The target is an aminopeptidase from Gammaproteobacteria.

Target sequence, which may be one domain of the enzyme: MRKDKQKVIGEPMSDEQVAAFLNARPYADESVEQHILTRAYRGLRIEDFERFLVMFKAEGYDLNATDREGKTFLDTVRQHSRGEEYVAALEAAGAR

Starting nanobody, numbered sequentially rather than by an antibody scheme: EVQLVESGGGLVQAGGSLRLSCAASGRTSLILKMGWFRQAPGKERTFVARIGLFSGKIYYADSVKGRFTISRDNAKNTVYLQMNSLKPEDTAIYYCAALVLVGGLTLTTYWGQGTQVTVSS

Predicted starting complex, target first:
């Protein structure tokens, strides 16, 4: 079973640094939302991730966009052994 | 604490072009999106175009698609609205708007004073 979440260590990011995650773009056929969410999930500590979600929604991205298998990002994070805080943040932001 | 200054409005013949500018200044907070709204005489303010300053997402109202182009210059905190093939129906006060993140979690919209665009037939 693959370990998809590592502890993120470092100083709090500025709002500009967090917002820069919104500019990520997939190479091909991948959902833009899934790509951006994955990079933010892997790269942001929980407090910065919560701020990221406010920005993500404000840009009009669909938090419930599905991947090629029909799974939402929340579905993916629920399978991770260390994703519990991020699941809670996603649910609070309106993920399903 | 964010000030928006529009410029570029004026009088133009139908079929003509204008380029609006909106410069943001005085800010210490994050601006996420900037855009344009317009208000014709006796009408409500309506959406024209917006651009995400970090995401790059662009949206247009159906009535202006193909004729108007929004763009940005991040180095100057400025957005532009290139308006081509102008029609009398485009006559309005054009307002710049900015969506600003205040305190890390609060979204607030700031507005400019407006610039008049008049398209004569």
């Amino acid at each position: 079973m693959r370990k998809d979440k590592q502890k993120v260590i470092g100083e709090p990011m500025s709002d500009e640094q967090v917002a820069a995650f919104l500019n990520a773009r997939p190479y091909a056929d991948e959902s833009v939302e899934q790509h951006i969410l994955t990079r933010a999930y892997r790269g942001l500590r929980i407090e910065d991730f919560e701020r990221f979600l406010v920005m993500f929604k404000a840009e009009g991205y669909d938090l419930n966009a599905t991947d090629r298998e029909g799974k939402t990002f929340l579905d993916t994070v629920r399978q991770h052994s260390r994703g519990e805080e991020y699941v809670a943040a996603l649910e609070a932001a309106g993920a399903r | 604490e964010v000030q928006l200054v529009e410029s570029g409005g004026g009088l133009v013949q139908a079929g003509g072009s204008l380029r609006l500018s909106c410069a943001a200044s005085g800010r210490t907070s994050l601006i996420l999106k900037m855009g344009w709204f317009r208000q014709a005489p006796g009408k409500e303010r309506t959406f024209v175009a917006r651009i995400g300053l970090f995401s790059g997402k662009i949206y247009y109202a159906d009535s202006v698609k193909g004729r108007f182009t929004i763009s940005r210059d991040n180095a100057k905190n400025t957005v532009y609205l290139q308006m081509n093939s102008l029609k009398p129906e485009d006559t309005a006060i054009y307002y710049c708007a900015a969506l600003v993140l205040v305190g890390g979690l609060t979204l607030t919209t700031y507005w400019g004073q407006g610039t008049q665009v008049t398209v004569s037939s």

Every structure and every effect on binding described here is predicted by computation, not measured.

What happens with S55D, when the binder's S55, in CDR2, hydrogen-bonds to target R25 and E59 and rests against E59 and Y61? The candidate greatly underperforms the starting design in silico, and no reliable binding pose emerges. A likely reason is that aspartate puts a negative charge beside the carboxylate of target E59.

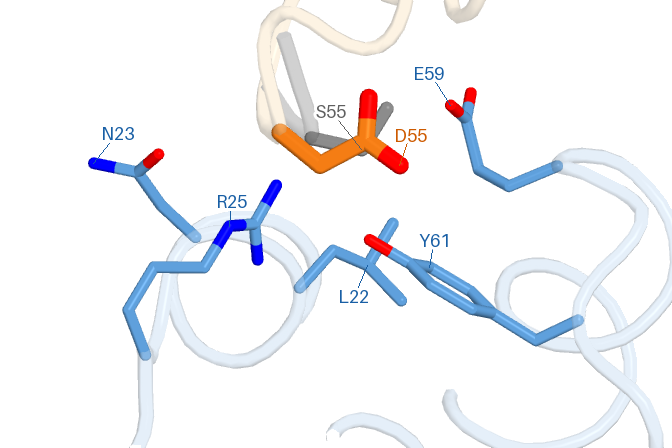
S55D laid onto the earlier pose, with the old side chain gray, the new one orange, and target L22, N23, R25, E59 and Y61 blue. In every panel, a dashed line is a polar contact in that particular model; the text goes by what most predictions agree on, which may be fewer bonds.

How does the binder fare with L30R and S55R together? L30, in CDR1, lies against target D15, E16 and M55, while S55 touches target R25, E59 and Y61. In silico, the pair underperforms by a wide margin and cannot be placed on the target with confidence. Nearby acidic residues apparently do not guarantee a home for arginine, though neither substitution can be blamed alone.

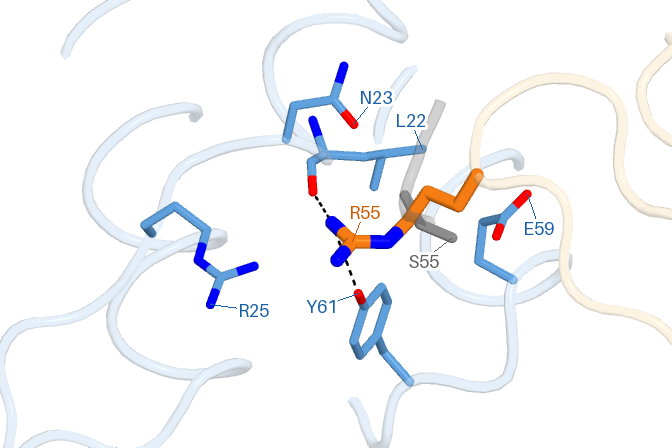
The binder's S55R near target L22, N23, R25, E59 and Y61.

What about L32F with G52A, where L32 contacts target M55 and G52 only grazes target E59? This candidate performs about as well as the starting design, which remains the incumbent. F32 reaches target L22, M55 and A58, and A52 meets target E59. The backbones of binder F54 and S55 gain hydrogen bonds to E59, but S55 loses its packing there and its bond to target R25, so gains and losses may cancel.

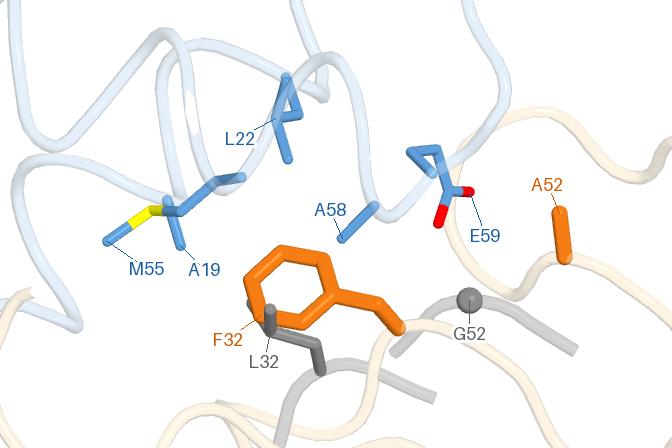
The binder's L32F and G52A with target A19, L22, M55, A58 and E59.

The binder's L53 has no steady target contact, and its K57 leans on target Y61. What follows from L53R plus K57I? The candidate outperforms the incumbent in silico, and both substitutions are carried forward. R53 hydrogen-bonds through its backbone to target E59, while I57 covers target G60 and Y61, a loop surface that may suit a nonpolar side chain. Among other shifts, binder S29 gains a hydrogen bond to target E16, and binder S55 loses its bond to target R25. The credit cannot be divided between the substitutions.

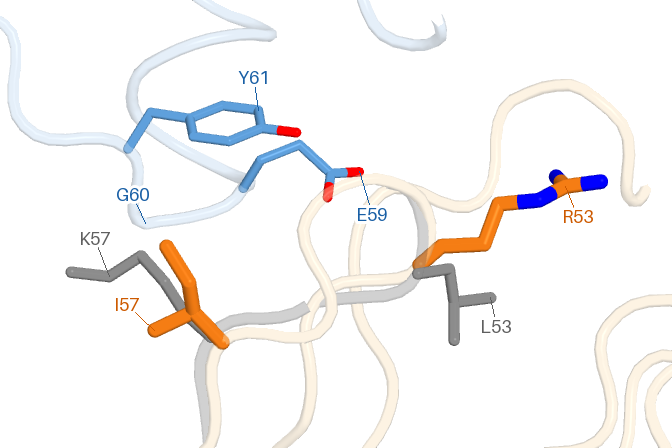
L53R and K57I by target E59, G60 and Y61, with the old binder laid onto the new pose.

What does L99Y do to a CDR3 residue that just brushes target A58? It underperforms badly in silico, leaving no dependable pose. The slight original contact does not explain this; perhaps the larger ring disturbs the shape of the binder's own loop.

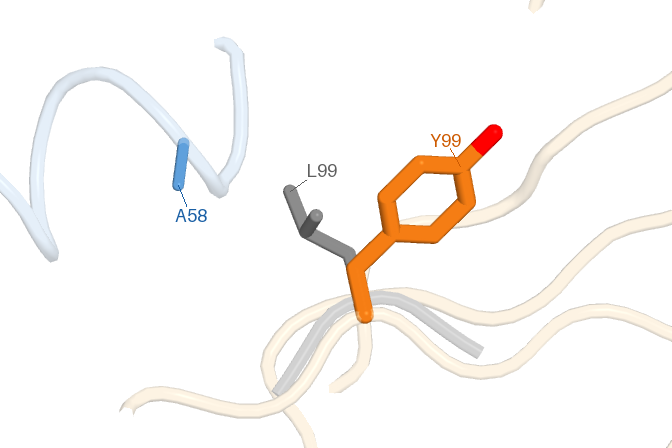
The binder's L99Y beside target A58.

The binder's S55 now hydrogen-bonds to target E59 through both backbone and side chain, and nestles against E59 and Y61. How does S55G compare? It heavily underperforms the incumbent in silico, and the complex becomes uncertain. Glycine removes the hydroxyl and frees the backbone, either of which could unsettle this part of CDR2.

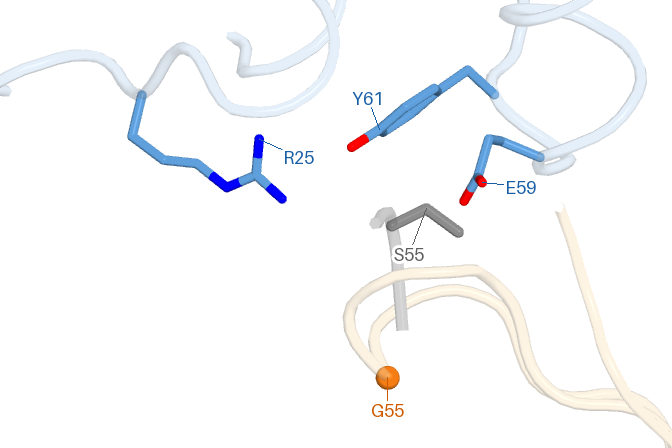
S55G laid onto the earlier pose, with target R25, E59 and Y61.

What comes of L101R, given that this CDR3 leucine sits against target D15 and M55? In silico, the candidate underperforms. R101 forms a salt bridge with target D15, but gives up M55 and lies against the like charge of target R51. Repulsion and lost nonpolar contact probably outweigh the new ion pair.

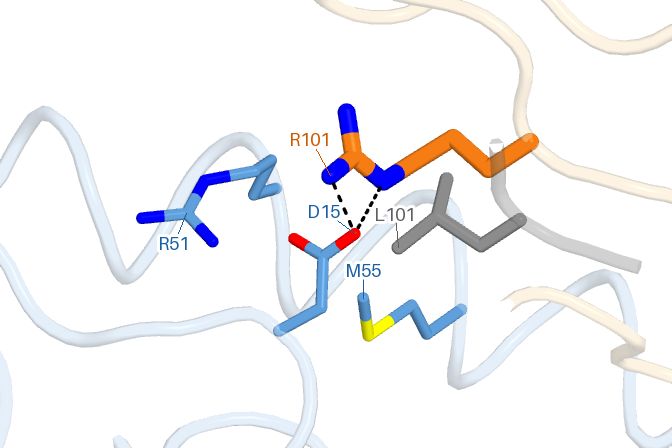
The binder's L101R among target D15, R51 and M55.

In the incumbent, L30 touches target D15 and E16. What is the effect of L30K? The result is severe underperformance in silico, with no trustworthy pose. Although lysine complements those acids in charge, the position may depend on leucine's branched, nonpolar shape.

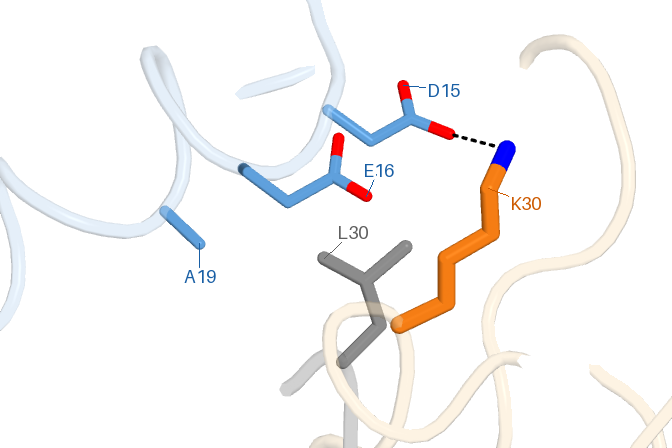
The binder's L30K near target D15, E16 and A19.

How does F54R fare, when binder F54 contacts target A19, L22, N23 and E59 and makes backbone hydrogen bonds to R25 and E59? It outperforms in silico and becomes the incumbent. R54 keeps those backbone bonds and the contact with target L22, adding a hydrogen bond to N23 and a salt bridge with E59. Binder S29 and S55 lose hydrogen bonds to target E16 and E59, respectively. Arginine plausibly fits because its long stem preserves packing while its tip finds polar partners.

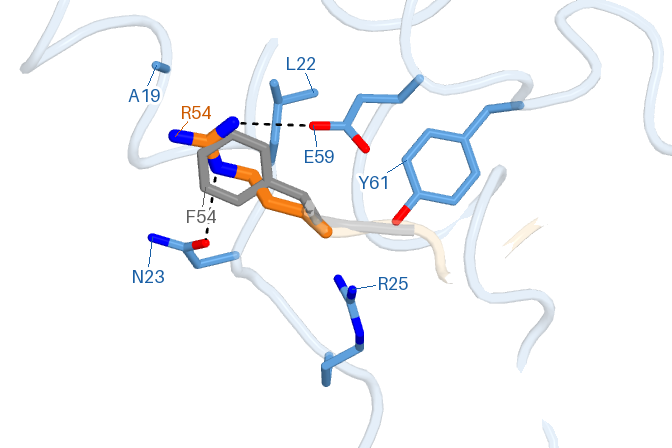
The binder's F54R with target A19, L22, N23, R25, E59 and Y61.

What if S29N is combined with I57S? Binder S29 skims target E16 and A19, and I57 covers target G60 and Y61. The combination underperforms the incumbent in silico. N29 only grazes A19, and S57 keeps G60 but loses Y61, while binder L32 picks up target E59. Losing contact with the aromatic ring is a plausible cause, although the two substitutions are not tested separately.

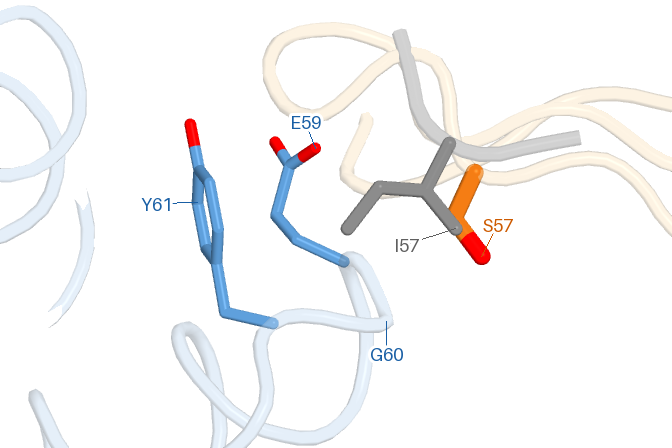
The binder's I57S beside target E59, G60 and Y61.

And S29T with S55R, where S29 lies at the fringe of target E16 and A19, and S55 bonds to target E59 and touches Y61? By a large margin, this candidate underperforms in silico, with no convincing placement. Both candidates containing S55R end this way, which suggests that arginine is too bulky there, but each also carries another substitution.

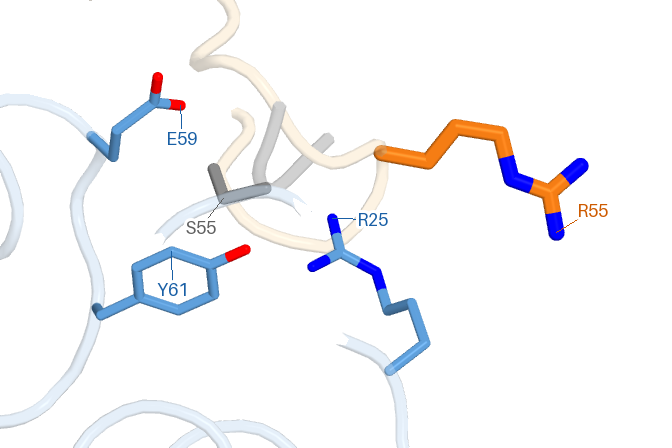
S55R laid onto the earlier pose, near target R25, E59 and Y61.

How does L101I affect the binder, given leucine's contacts with target D15 and M55? The candidate roughly ties the incumbent in silico and is not kept. I101 touches the same residues, as might be expected of a leucine isomer. New backbone hydrogen bonds, from binder S55 to target Y61 and from binder G103 to target D15, bring no clear advantage.

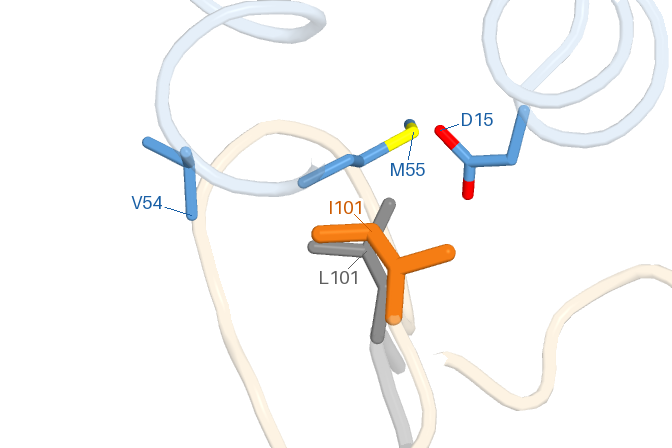
The binder's L101I with target D15, V54 and M55.

What does S55N make of the serine's hydrogen bonds to target E59 and its contact with target Y61? It underperforms sharply in silico, and no pose can be assigned with confidence. Asparagine can also donate hydrogen bonds, so polarity alone seems insufficient. Taken with the other substitutions here, this points to a need for both serine's small size and its hydroxyl.

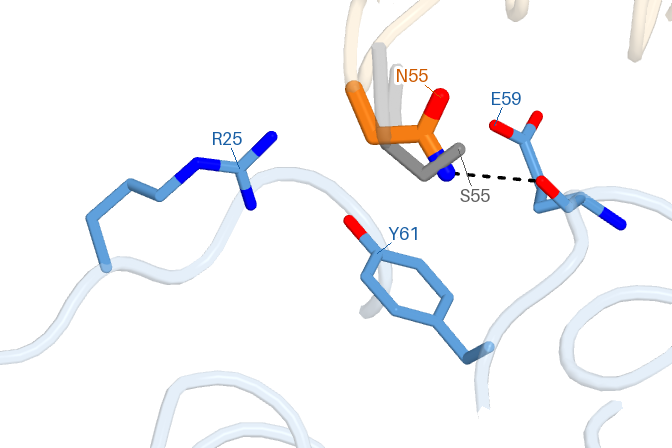
The binder's S55N near target R25, E59 and Y61.

The binder's R54 touches target L22, hydrogen-bonds to N23, R25 and E59, and pairs its charge with E59. What happens with R54N? The candidate greatly underperforms in silico and has no settled pose. Asparagine probably lacks the reach and packing surface that both phenylalanine and arginine supply, and it cannot form the salt bridge.

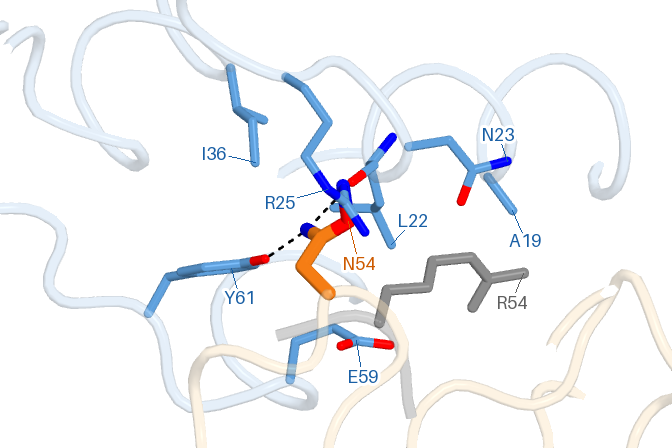
The binder's R54N amid target residues including L22, N23, R25 and E59.

Where does L107Y leave a binder whose CDR3 leucine rests on target V54? In silico it underperforms, falling far behind the incumbent. Y107 still rests on V54, so the contacts do not explain the loss.

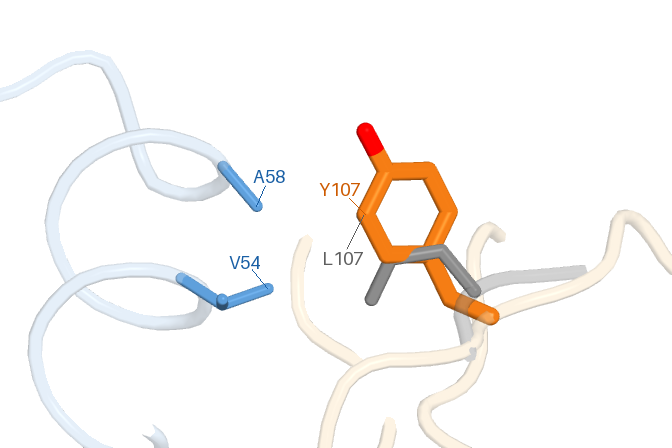
The binder's L107Y next to target V54 and A58.

What about R53M, at a binder residue whose backbone hydrogen-bonds to target E59? Performance in silico is essentially unchanged, and the incumbent keeps R53. M53 makes the same backbone bond, suggesting that a positive charge is dispensable here.

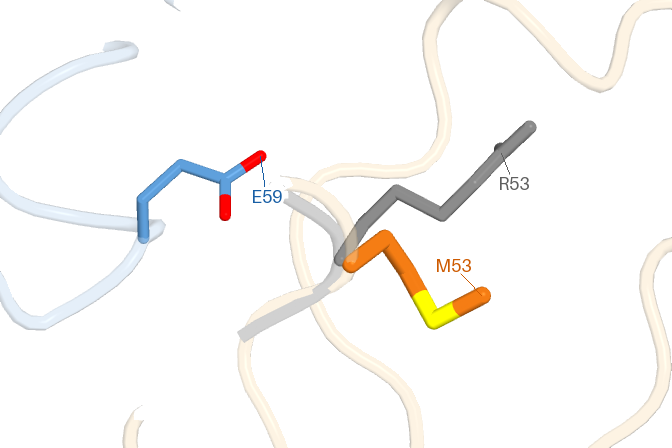
The binder's R53M beside target E59.

The binder's Y59 makes only glancing contact with target G60. How does Y59F turn out? It comes out about level with the incumbent in silico and is not adopted. F59 has no persistent target contact, so the tyrosine hydroxyl seems to contribute little at this edge.

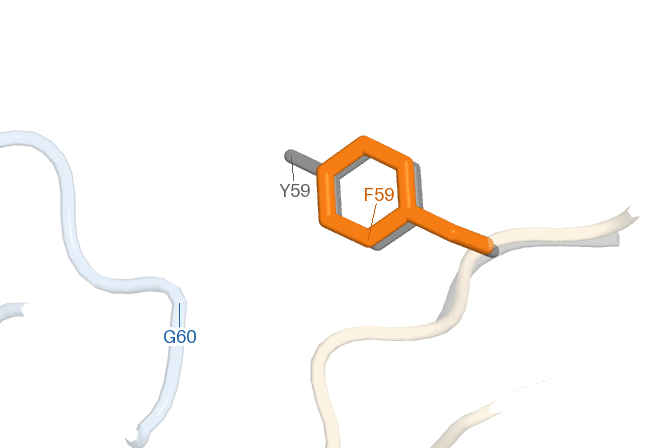
The binder's Y59F near target G60.

What results from L32W, when binder L32 lies against target M55 and A58? The candidate underperforms drastically in silico, with no credible pose. Phenylalanine is tolerated here in an earlier candidate, alongside G52A, so the larger indole may exceed the available room.

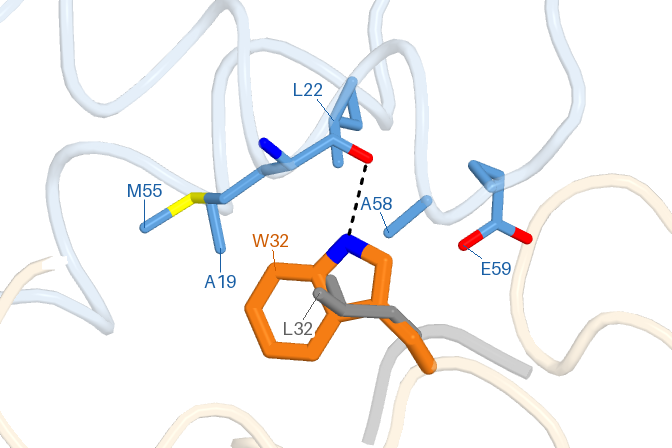
The binder's L32W with target A19, L22, M55, A58 and E59.

How does L101Y compare with the leucine that contacts target D15 and M55? Tyrosine outperforms it in silico, and the substitution is kept. Y101 retains both contacts and extends to target R51 and V54, while binder L107 regains target A58. The neutral ring likely covers more of this helical surface than leucine or isoleucine, without the repulsion that arginine brings.

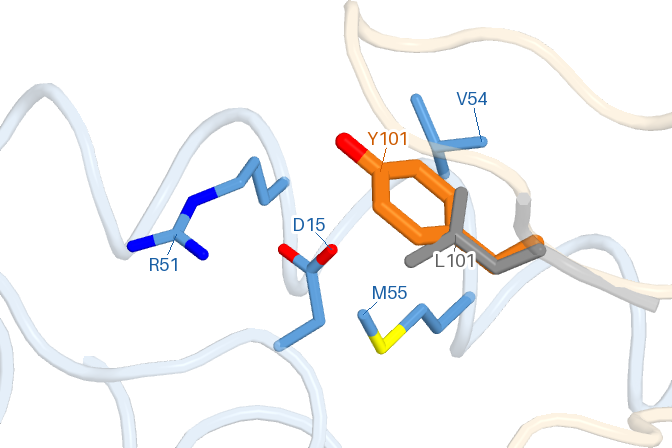
The binder's L101Y among target D15, R51, V54 and M55.

The best design carries L53R, F54R, K57I and L101Y. It far outperforms the starting nanobody in silico, and its interface is predicted with moderate confidence.

Final sequence: EVQLVESGGGLVQAGGSLRLSCAASGRTSLILKMGWFRQAPGKERTFVARIGRRSGIIYYADSVKGRFTISRDNAKNTVYLQMNSLKPEDTAIYYCAALVYVGGLTLTTYWGQGTQVTVSS

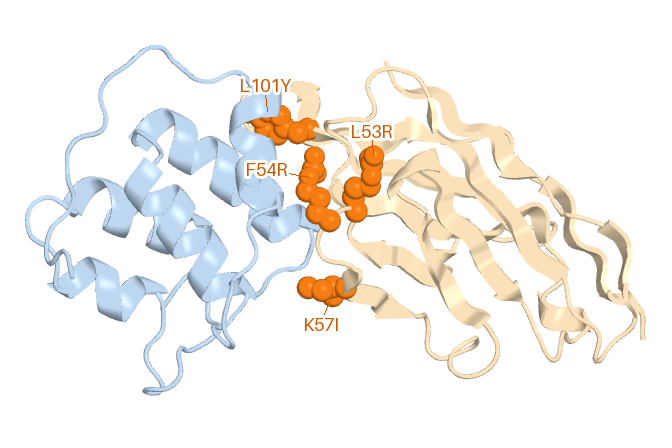
The whole final complex, with the target pale blue, the binder pale orange, and side chains that differ from the start as orange spheres.

The predictions favor a binder whose CDR2 gathers around target E59, with backbone hydrogen bonds from positions 53 to 55. Serine is preferred at binder position 55 over every alternative tried. Position 54 suits a large side chain, best of all an arginine that touches target L22 while bonding to N23 and E59. Binder position 53 accepts arginine or methionine, and isoleucine at 57 appears to suit target G60 and Y61, though that evidence comes from paired substitutions.

Over the target's helices, the predictions favor mostly uncharged packing: binder L30 against target D15 and E16, binder L32 against target M55, A58 and E59, and binder Y101 across target D15, R51, V54 and M55. The binder's L105 and L107 extend this patch around target V54, and its R27 forms a salt bridge with target E16, although L105 and R27 are untested.

The binder substitutions to avoid, on these predictions, are replacement of S55, asparagine at 54, positive charge at 30 or 101, tryptophan at 32, and tyrosine at 99 or 107. An added charge appears most useful where it preserves existing packing and stays clear of like charges.